# A minibinder against an immunity protein from Polycladospora coralii

The surface this binder covered was mostly helical, with an aromatic patch beside a strongly charged stretch. It belonged to the Immunity protein 30 domain-containing protein of Polycladospora coralii, and the binder was a 75-residue miniprotein. All structures and changes in binding described here were predicted, not measured.

Target sequence: MMIDQLMSNRIMSTEEEFILFEEALASLNKKYESDGLEEQTIEKLYLVLDDNCEAFEVMWGLVHFLEHIDRKAFYFVKTIPQINENAPEWMELMLKRRLNHKDVIHDLKQLYLLSPDIVQYHIKSVLNKIQKNNPDRFHEKVKFVLDM

Starting binder: SFDLDNPEERADRKALLEIAADYILRIRESSSEEERRRVAREMISALYKEGFRDDDIREGLPEGAGEIEELIRER

Predicted structure:
């Protein structure tokens, strides 16, 4: 199964893991183009992210795929508590990228406001870190999403 | 596409150029095509970490960054 192959090889510490991860990504793209993906599959793909990944360039392939298929960030926001367990740095990067997307920031605000307390807690914590680290770029975007 | 009438988008463009500046110097000083491509990939990754997408990078980089444009296309 493509998900199992991604999960088993996501550290990419060897050439074999690197090849198998890329092979699974190619199969995933083909599956999406022909049949689309089920909700549960999209949610599991976010859980493949891992901060211990050694081949960042290849993991960007998965990130870009997810941004394409989950353009409005619905499944991203839904899975934030689980992403934060193994990939807090990837979660921060993906939130920052969604803040920089003019078409998506309004959807992110709406999703935040409708989210359970645990999801709101994680989003608020990460967004506050983002704006403290670079207020000139992100203060107003974070203020907008958090409804402040 | 950066809206330079918007202060945050001006800051975005400034940040893109500041990150890229050191990498562009390293690219210009590189002795081999292989090293130039490696440095350019590092630059692109650094820009991705700051939330920039391929279109932002294409628009924000200085004119004459043709090698970098090729690397974006190849990915």
């Amino acid at each position: 199964m493509m998900i199992d192959q991604l999960m088993s090889n996501r550290i990419m510490s060897t050439e074999e893991e690197f090849i198998l991860f890329e092979e699974a990504l190619a199969s995933l793209n083909k599956k999406y183009e022909s049949d689309g993906l089920e909700e549960q599959t999209i949610e599991k793909l976010y859980l493949v992210l891992d901060d211990n990944c050694e081949a960042f360039e290849v993991m960007w392939g998965l990130v870009h795929f997810l941004e394409h298929i989950d353009r409005k960030a619905f499944y991203f926001v839904k899975t934030i508590p689980q992403i934060n367990e193994n990939a807090p740095e990837w979660m921060e990067l993906m939130l920052k990228r969604r803040l920089n997307h003019k078409d998506v920031i309004h959807d992110l605000k709406q999703l935040y406001l409708l989210s359970p307390d645990i999801v709101q807690y994680h989003i608020k914590s990460v967004l506050n870190k983002i704006q403290k680290n670079n207020p000139d770029r992100f203060h107003e975007k974070v203020k907008f999403v958090l409804d402040m | 596409s950066f809206d330079l009438d918007n202060p945050e988008e001006r800051a975005d463009r400034k940040a893109l150029l500041e990150i890229a500046a050191d990498y562009i110097l390293r690219i210009r000083e590189s002795s081999s095509e292989e090293e130039r491509r490696r440095v350019a990939r590092e630059m692109i990754s650094a820009l991705y970490k700051e939330g920039f997408r391929d279109d932002d990078i294409r628009e924000g980089l200085p004119e004459g960054a043709g090698e970098i444009e090729e690397l974006i296309r190849e990915r």

Initially, Tyr48 and Lys49 on binder helix 2 lay against the target's Phe56, Trp60, His64 and Leu93, while Glu50 paired with its Lys96 and Arg137. The following loop, residues 51–53, ran along target Arg97, Asn100 and His101. Helix 1 faced target residues 136–141, and Ser1 and Glu9 reached target Lys102. Each variant was compared with its parent, the best design up to that point.

## The binder's loops

For Arg53→His, the predicted binding outlook was positive. Histidine kept the hydrogen bond to the backbone of target Arg97 and the contact with target His101, and also settled against Arg97. A flat, mostly uncharged ring may suit that spot better than another positive charge. Elsewhere, binder Glu8 reached target Phe138, and binder Arg75 hydrogen-bonded to target His64. This variant became the parent.

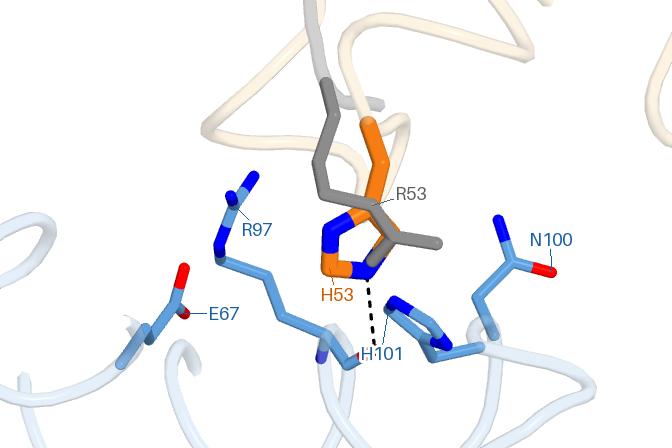
Arg53→His, with the old side chain in gray, the new one in orange, and target Glu67, Arg97, Asn100 and His101 in blue. Here and below, any dashes link polar atoms that lie close in one sampled model; only those that persist from model to model count as bonds in the text.

What Pro62→Gly did was boost predicted binding. Neither residue at this loop position held a steady contact with the target. Binder Ser45 gained a hydrogen bond to target Trp60, while Arg75 lost its bond to target His64. A more flexible loop may have let the helices adjust, though the contacts did not establish why it helped. Gly62 was carried forward.

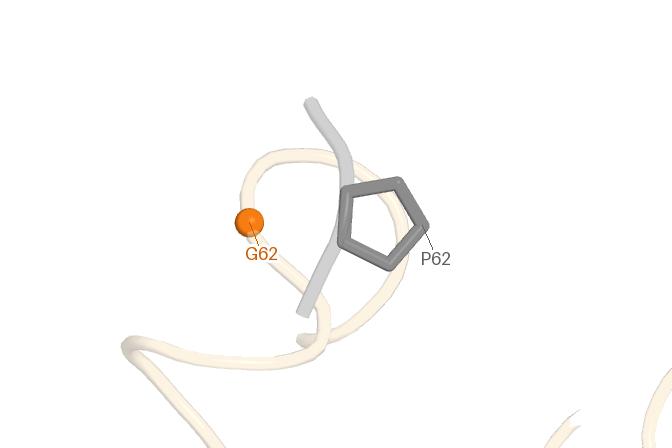
Pro62→Gly, with no target residue near enough to be drawn.

## Helix 1 and the end of helix 2

With Ala11→Pro, Lys49→Tyr and Gly51→Asp, the modelled interaction suffered badly, and no reliable binding arrangement emerged. In the parent, Ala11 had touched target Asp136, Lys49 had lain across target Phe56 and Leu93, and the Gly51 backbone had bonded to target Asn100. Proline disrupts helices, and glycine permits turns that other residues resist, but no change was tested alone.

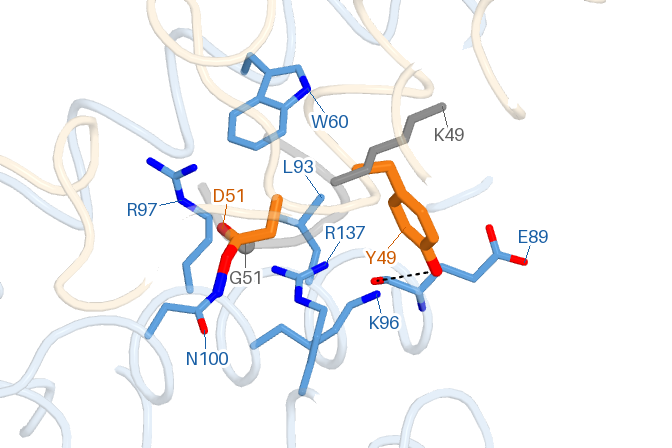
Lys49→Tyr and Gly51→Asp near target Trp60, Leu93, Lys96, Arg97 and Asn100.

Relative to the parent, Glu8→Tyr, Glu50→Asn, His53→Glu and Asp56→Ser made a far poorer predicted binder, whose position on the target was uncertain. Glu8 had nestled along target residues 137–140, and Glu50 had formed salt bridges with target Lys96 and Arg137. Asparagine cannot replace that charge. The His53 ring went too, whereas binder Asp56 had only grazed target Asn100.

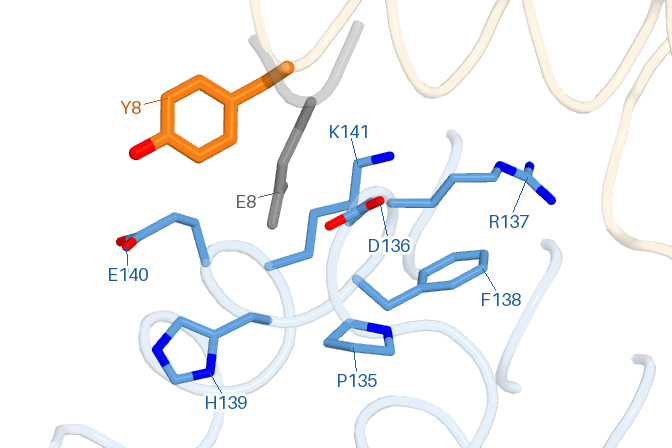
Glu8→Tyr, overlaid on the parent's pose beside target residues 135–141.

Where Ala11→Tyr, Glu42→Asp and His53→Leu were made, predicted affinity fell steeply, leaving no trustworthy pose. Glu42 had lacked a steady contact, so the other changes were likelier causes. Tyrosine may have crowded target Asp136, and leucine's side chain cannot hydrogen-bond to target Arg97.

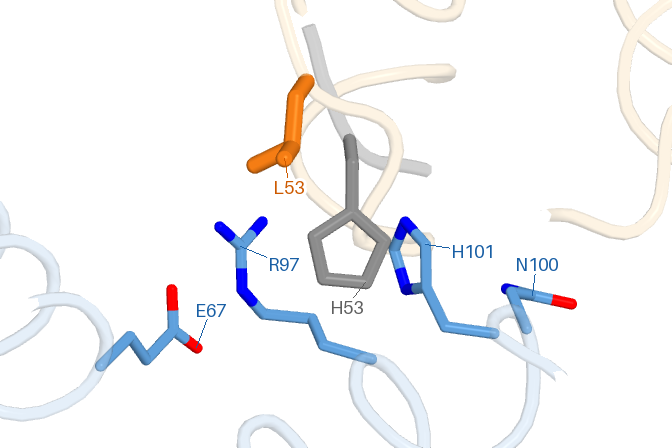
His53→Leu near target Glu67, Arg97, Asn100 and His101.

## Helix 2 and the aromatic patch

The predicted outlook for Ser45→Arg was negative. Serine had hydrogen-bonded to target Trp60, whereas arginine rested against target Phe56. Binder Tyr48 also lost touch with target His64, although Glu8 gained a bond to the backbone of target Phe138. A long, charged side chain may fit this patch less comfortably than a small one. Ser45 stayed.

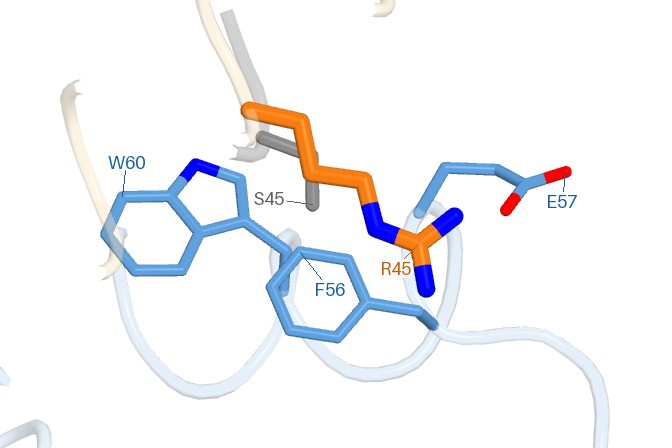
Ser45→Arg beside target Phe56, Glu57 and Trp60.

## The residues around target Arg97 and Arg137

Together, Ala11→Gly, Tyr48→Phe, Glu50→Ile and Phe52→Ile sharply reduced predicted binding, and the binder could not be placed reliably. Tyr48, which had lain against target Trp60 and His64, lost its hydroxyl. Isoleucines replaced both the charge and the ring that had met target Arg137, and glycine may have loosened helix 1. Their separate costs were unresolved.

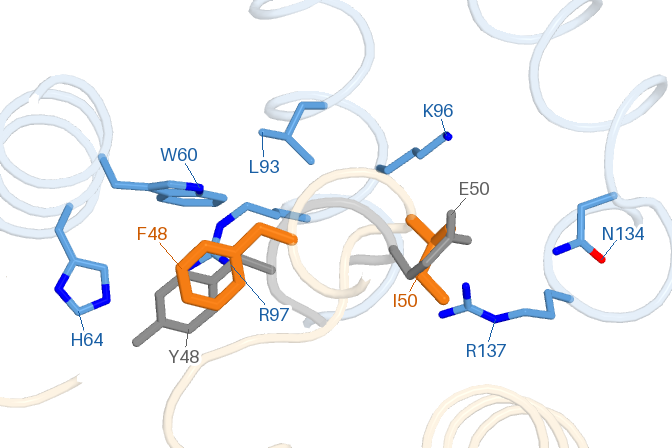
Tyr48→Phe and Glu50→Ile near target Trp60, His64, Lys96, Arg97 and Arg137.

The computed interaction of the Ser1→Met, Asp12→Phe and His53→Asp variant suffered severely, with no convincing complex. Ser1 had bonded to target Lys102 through its backbone, which methionine could in principle also do. More plausibly, the damage came from losing Asp12's salt bridges to target Arg137 and Lys141, or the His53 ring beside target Arg97.

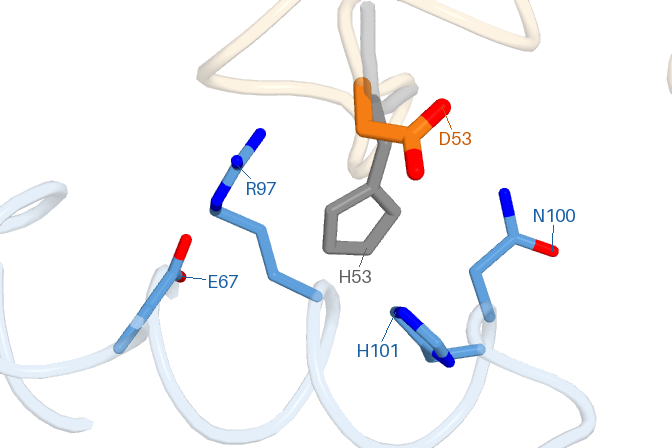
His53→Asp, overlaid on the parent's pose near target Arg97, Asn100 and His101.

Ala15→Trp, Glu50→Gln and His53→Thr gave a much poorer predicted binder than the parent, again without a dependable pose. Ala15 had just brushed target Arg137, and tryptophan may have been too large there. Glutamine kept Glu50's length but lacked its charge for target Lys96 and Arg137, while threonine offered less surface than histidine.

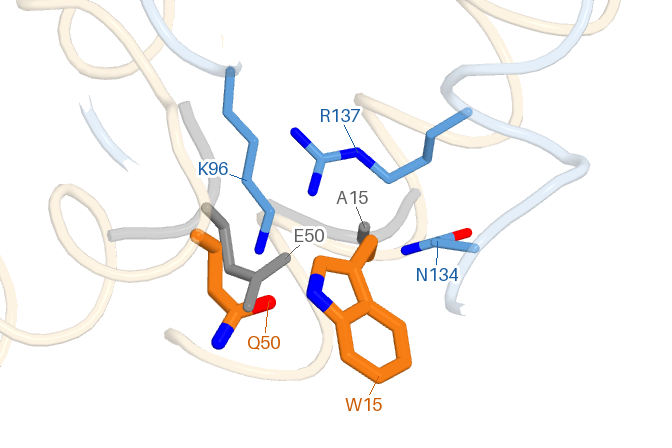
Glu50→Gln and Ala15→Trp near target Lys96, Asn134 and Arg137.

With Ser1→Gly, Glu8→Asp, Tyr48→Glu and Phe52→Met, predicted affinity dropped a long way. Gly1 kept the backbone bond to target Lys102, but the shorter Asp8 missed target Phe138. Glu48 still touched target Trp60 and hydrogen-bonded to His64, yet lost the backbone bond to Arg97. Met52 no longer leaned on target Arg137, and binder Glu50 lost its bridge to Lys96. Several small losses may have added up.

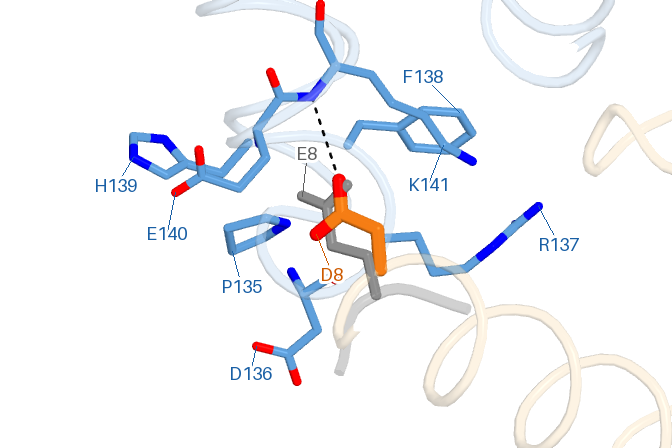
Glu8→Asp beside target residues 135–141.

For Glu42→Ile, Tyr48→Leu and Phe52→His, the computed outlook was unfavorable. Position 42 still made no steady contact. Leu48 kept target Trp60 but lost His64 and Arg97, while His52 kept its backbone bond to Arg97 but left Arg137. Binder Asp12 also lost its bridge to target Lys141. The smaller side chains probably filled the interface less well.

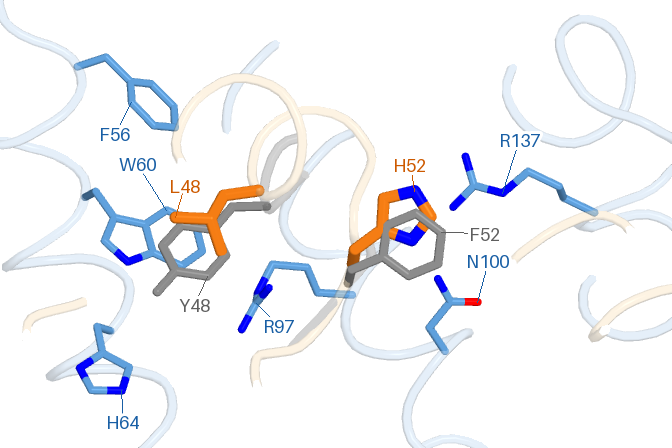
Tyr48→Leu and Phe52→His near target Trp60, His64, Arg97 and Arg137.

Phe52→Ile on its own reduced predicted binding. Phenylalanine had pressed against target Arg137, with its backbone bonded to target Arg97. Isoleucine merely skimmed those residues and Asn100, and binder Glu50 lost its bridge to target Lys96. Since methionine and histidine had also lost the Arg137 contact, a broad aromatic face seemed to matter more than hydrophobicity alone.

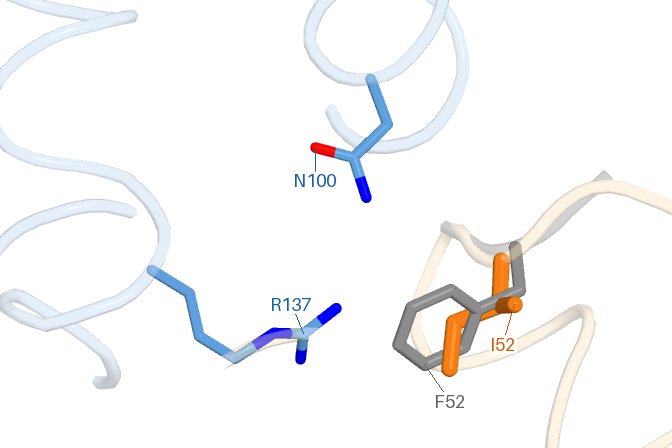
Phe52→Ile beside target Asn100 and Arg137.

In the Glu42→Arg, Gly51→Met, Phe52→Leu and Asp56→Tyr variant, the modelled interaction suffered greatly, and its geometry was unresolved. Binder positions 42 and 56 had made little or no contact. Replacing Gly51 and Phe52 together may have distorted the loop whose backbone bonded to target Asn100 and Arg97. The parent still carried only His53 and Gly62 as changes.

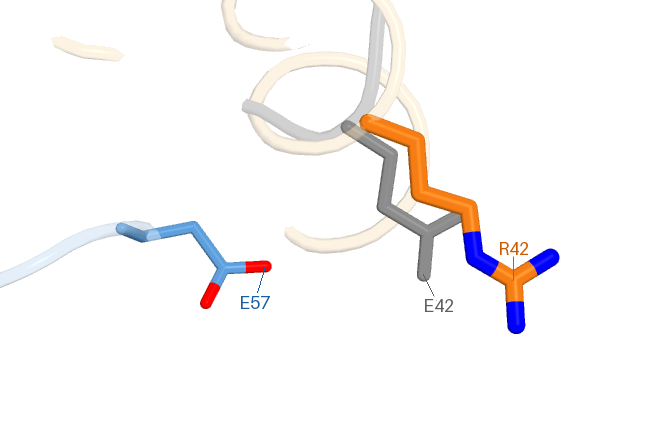
Glu42→Arg, overlaid on the parent's pose near target Glu57.

## Helix 1 and the target's charged edge

Relative to the parent, Glu9→Asp, Ile27→Met and Leu71→Val made a better predicted binder. Asp9 kept the salt bridge to target Lys102, and neither other position steadily touched the target. Binder Ala11, Ser45 and Arg75 gained contact with target Arg137, Phe56 and Glu57, respectively. Ser45 lost its bond to target Trp60, and Tyr48 lost target His64 and Arg97, so those contacts were apparently dispensable. This exchange did not clearly explain the gain. All three changes were kept.

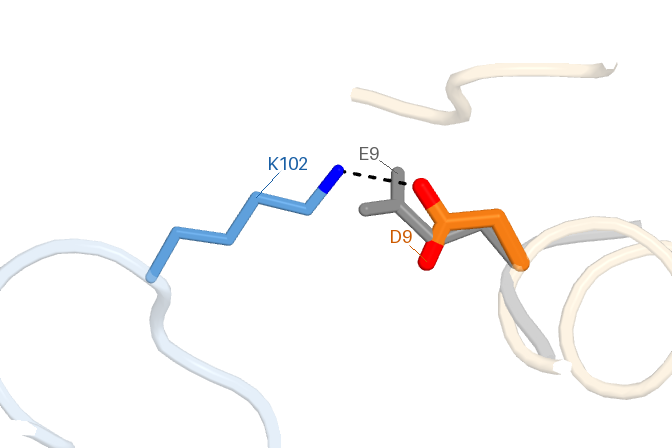
Glu9→Asp beside target Lys102.

Where Asp5→Asn, Asp12→Asn, Val39→Ile and Ile44→Leu were made, predicted affinity climbed. Only position 12 steadily contacted the target. Asparagine gave up the salt bridges but stayed against target Arg137, hydrogen-bonding to it and to Asn100, as an amide that both donates and accepts can. Binder Glu8 now paired with target Lys141 and Ala15 met Arg137, while Ser1 and Arg75 lost contacts. No change could be credited alone, and all four entered the parent.

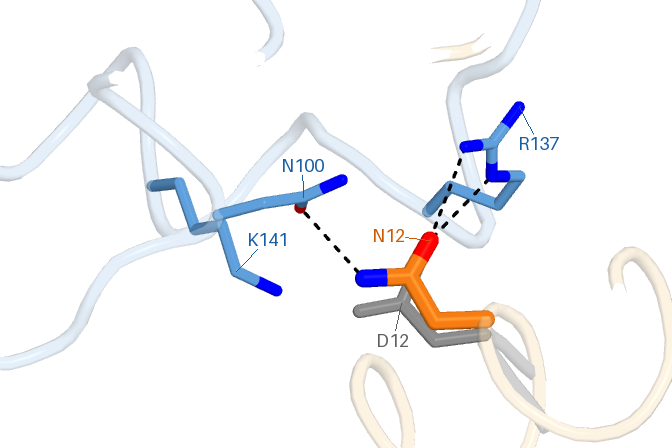
Asp12→Asn near target Asn100, Arg137 and Lys141.

The predicted outlook for Glu8→Arg, Asn12→Ala, Ser45→Thr and Arg75→Glu was strongly negative, with no credible placement of the binder. Arg8 put a positive charge where glutamate had paired with target Lys141, and Ala12 lacked the amide that had bonded to target Asn100 and Arg137. These seemed costlier than changing Ser45, against target Phe56, or Arg75, which had scarcely reached target His64.

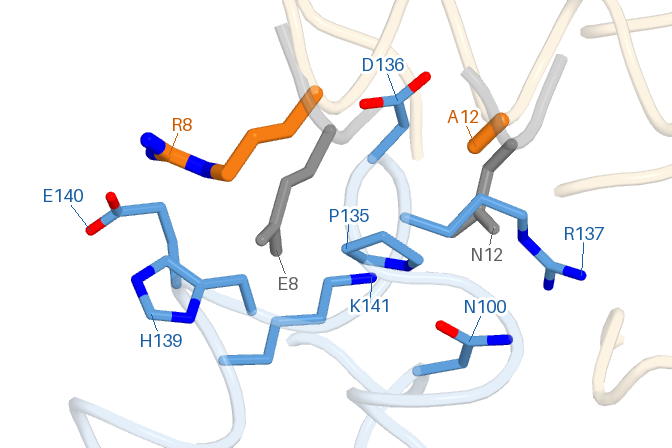
Glu8→Arg and Asn12→Ala near target Asn100, Arg137, Glu140 and Lys141.

Glu8→Asp, Asn12→Asp and His53→Ser greatly weakened predicted binding. Asp8 retained only contact with target Glu140, losing the bonds to the target backbone and Lys141. Asp12 regained its salt bridges but lost target Asn100, and Ser53 hardly reached target Arg97. Binder Glu50 also lost target Lys96. Restored charge pairs apparently could not offset the shorter side chains at 8 and 53.

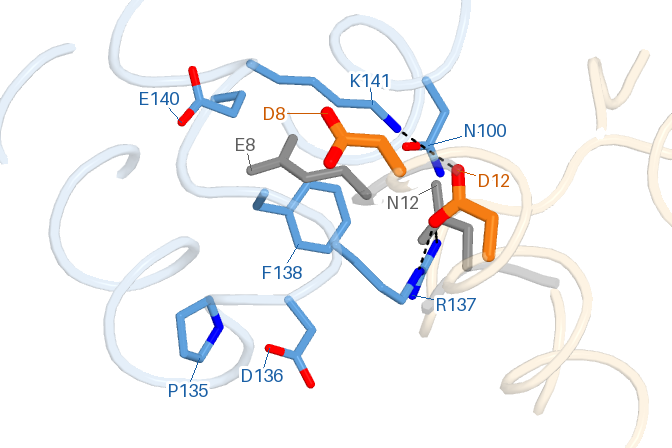
Glu8→Asp and Asn12→Asp near target Asn100, Arg137, Phe138, Glu140 and Lys141.

## The whole interface

The best design combined Asp5→Asn, Glu9→Asp, Asp12→Asn, Ile27→Met, Val39→Ile, Ile44→Leu, Arg53→His, Pro62→Gly and Leu71→Val. It was predicted to bind far better than the starting design, with a confidently modelled interface in which Asp9 paired with target Lys141.

Final binder: SFDLNNPEDRANRKALLEIAADYILRMRESSSEEERRRIAREMLSALYKEGFHDDDIREGLGEGAGEIEEVIRER

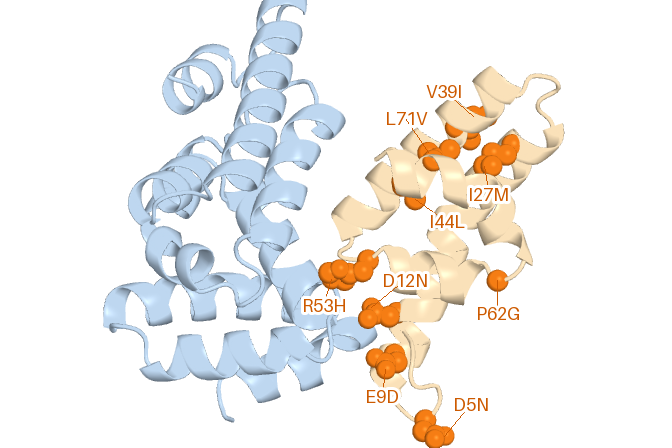
The final complex, with the target in pale blue, the binder in pale orange, and side chains that differ from the start as orange spheres.

The predictions favored a binder that surrounded target Arg137, using Phe52's ring, Glu50's charge, Asn12's amide and small alanines at 11 and 15. They favored glutamate's reach at 8, toward target residues 137–141, an acid at 9, glycine at 51, and histidine at 53 against target Arg97, Asn100 and His101. Small Ser45, aromatic Tyr48 and long Lys49 covered the target's Phe56, Trp60 and Leu93.

Single changes argued against arginine at 45 or 53 and isoleucine at 52, and for glycine over proline at 62. Shortening or reversing Glu8, neutralizing Glu50, enlarging positions 11, 15 or 51, and replacing Tyr48 or His53 were also disfavored, though only in combination with other changes.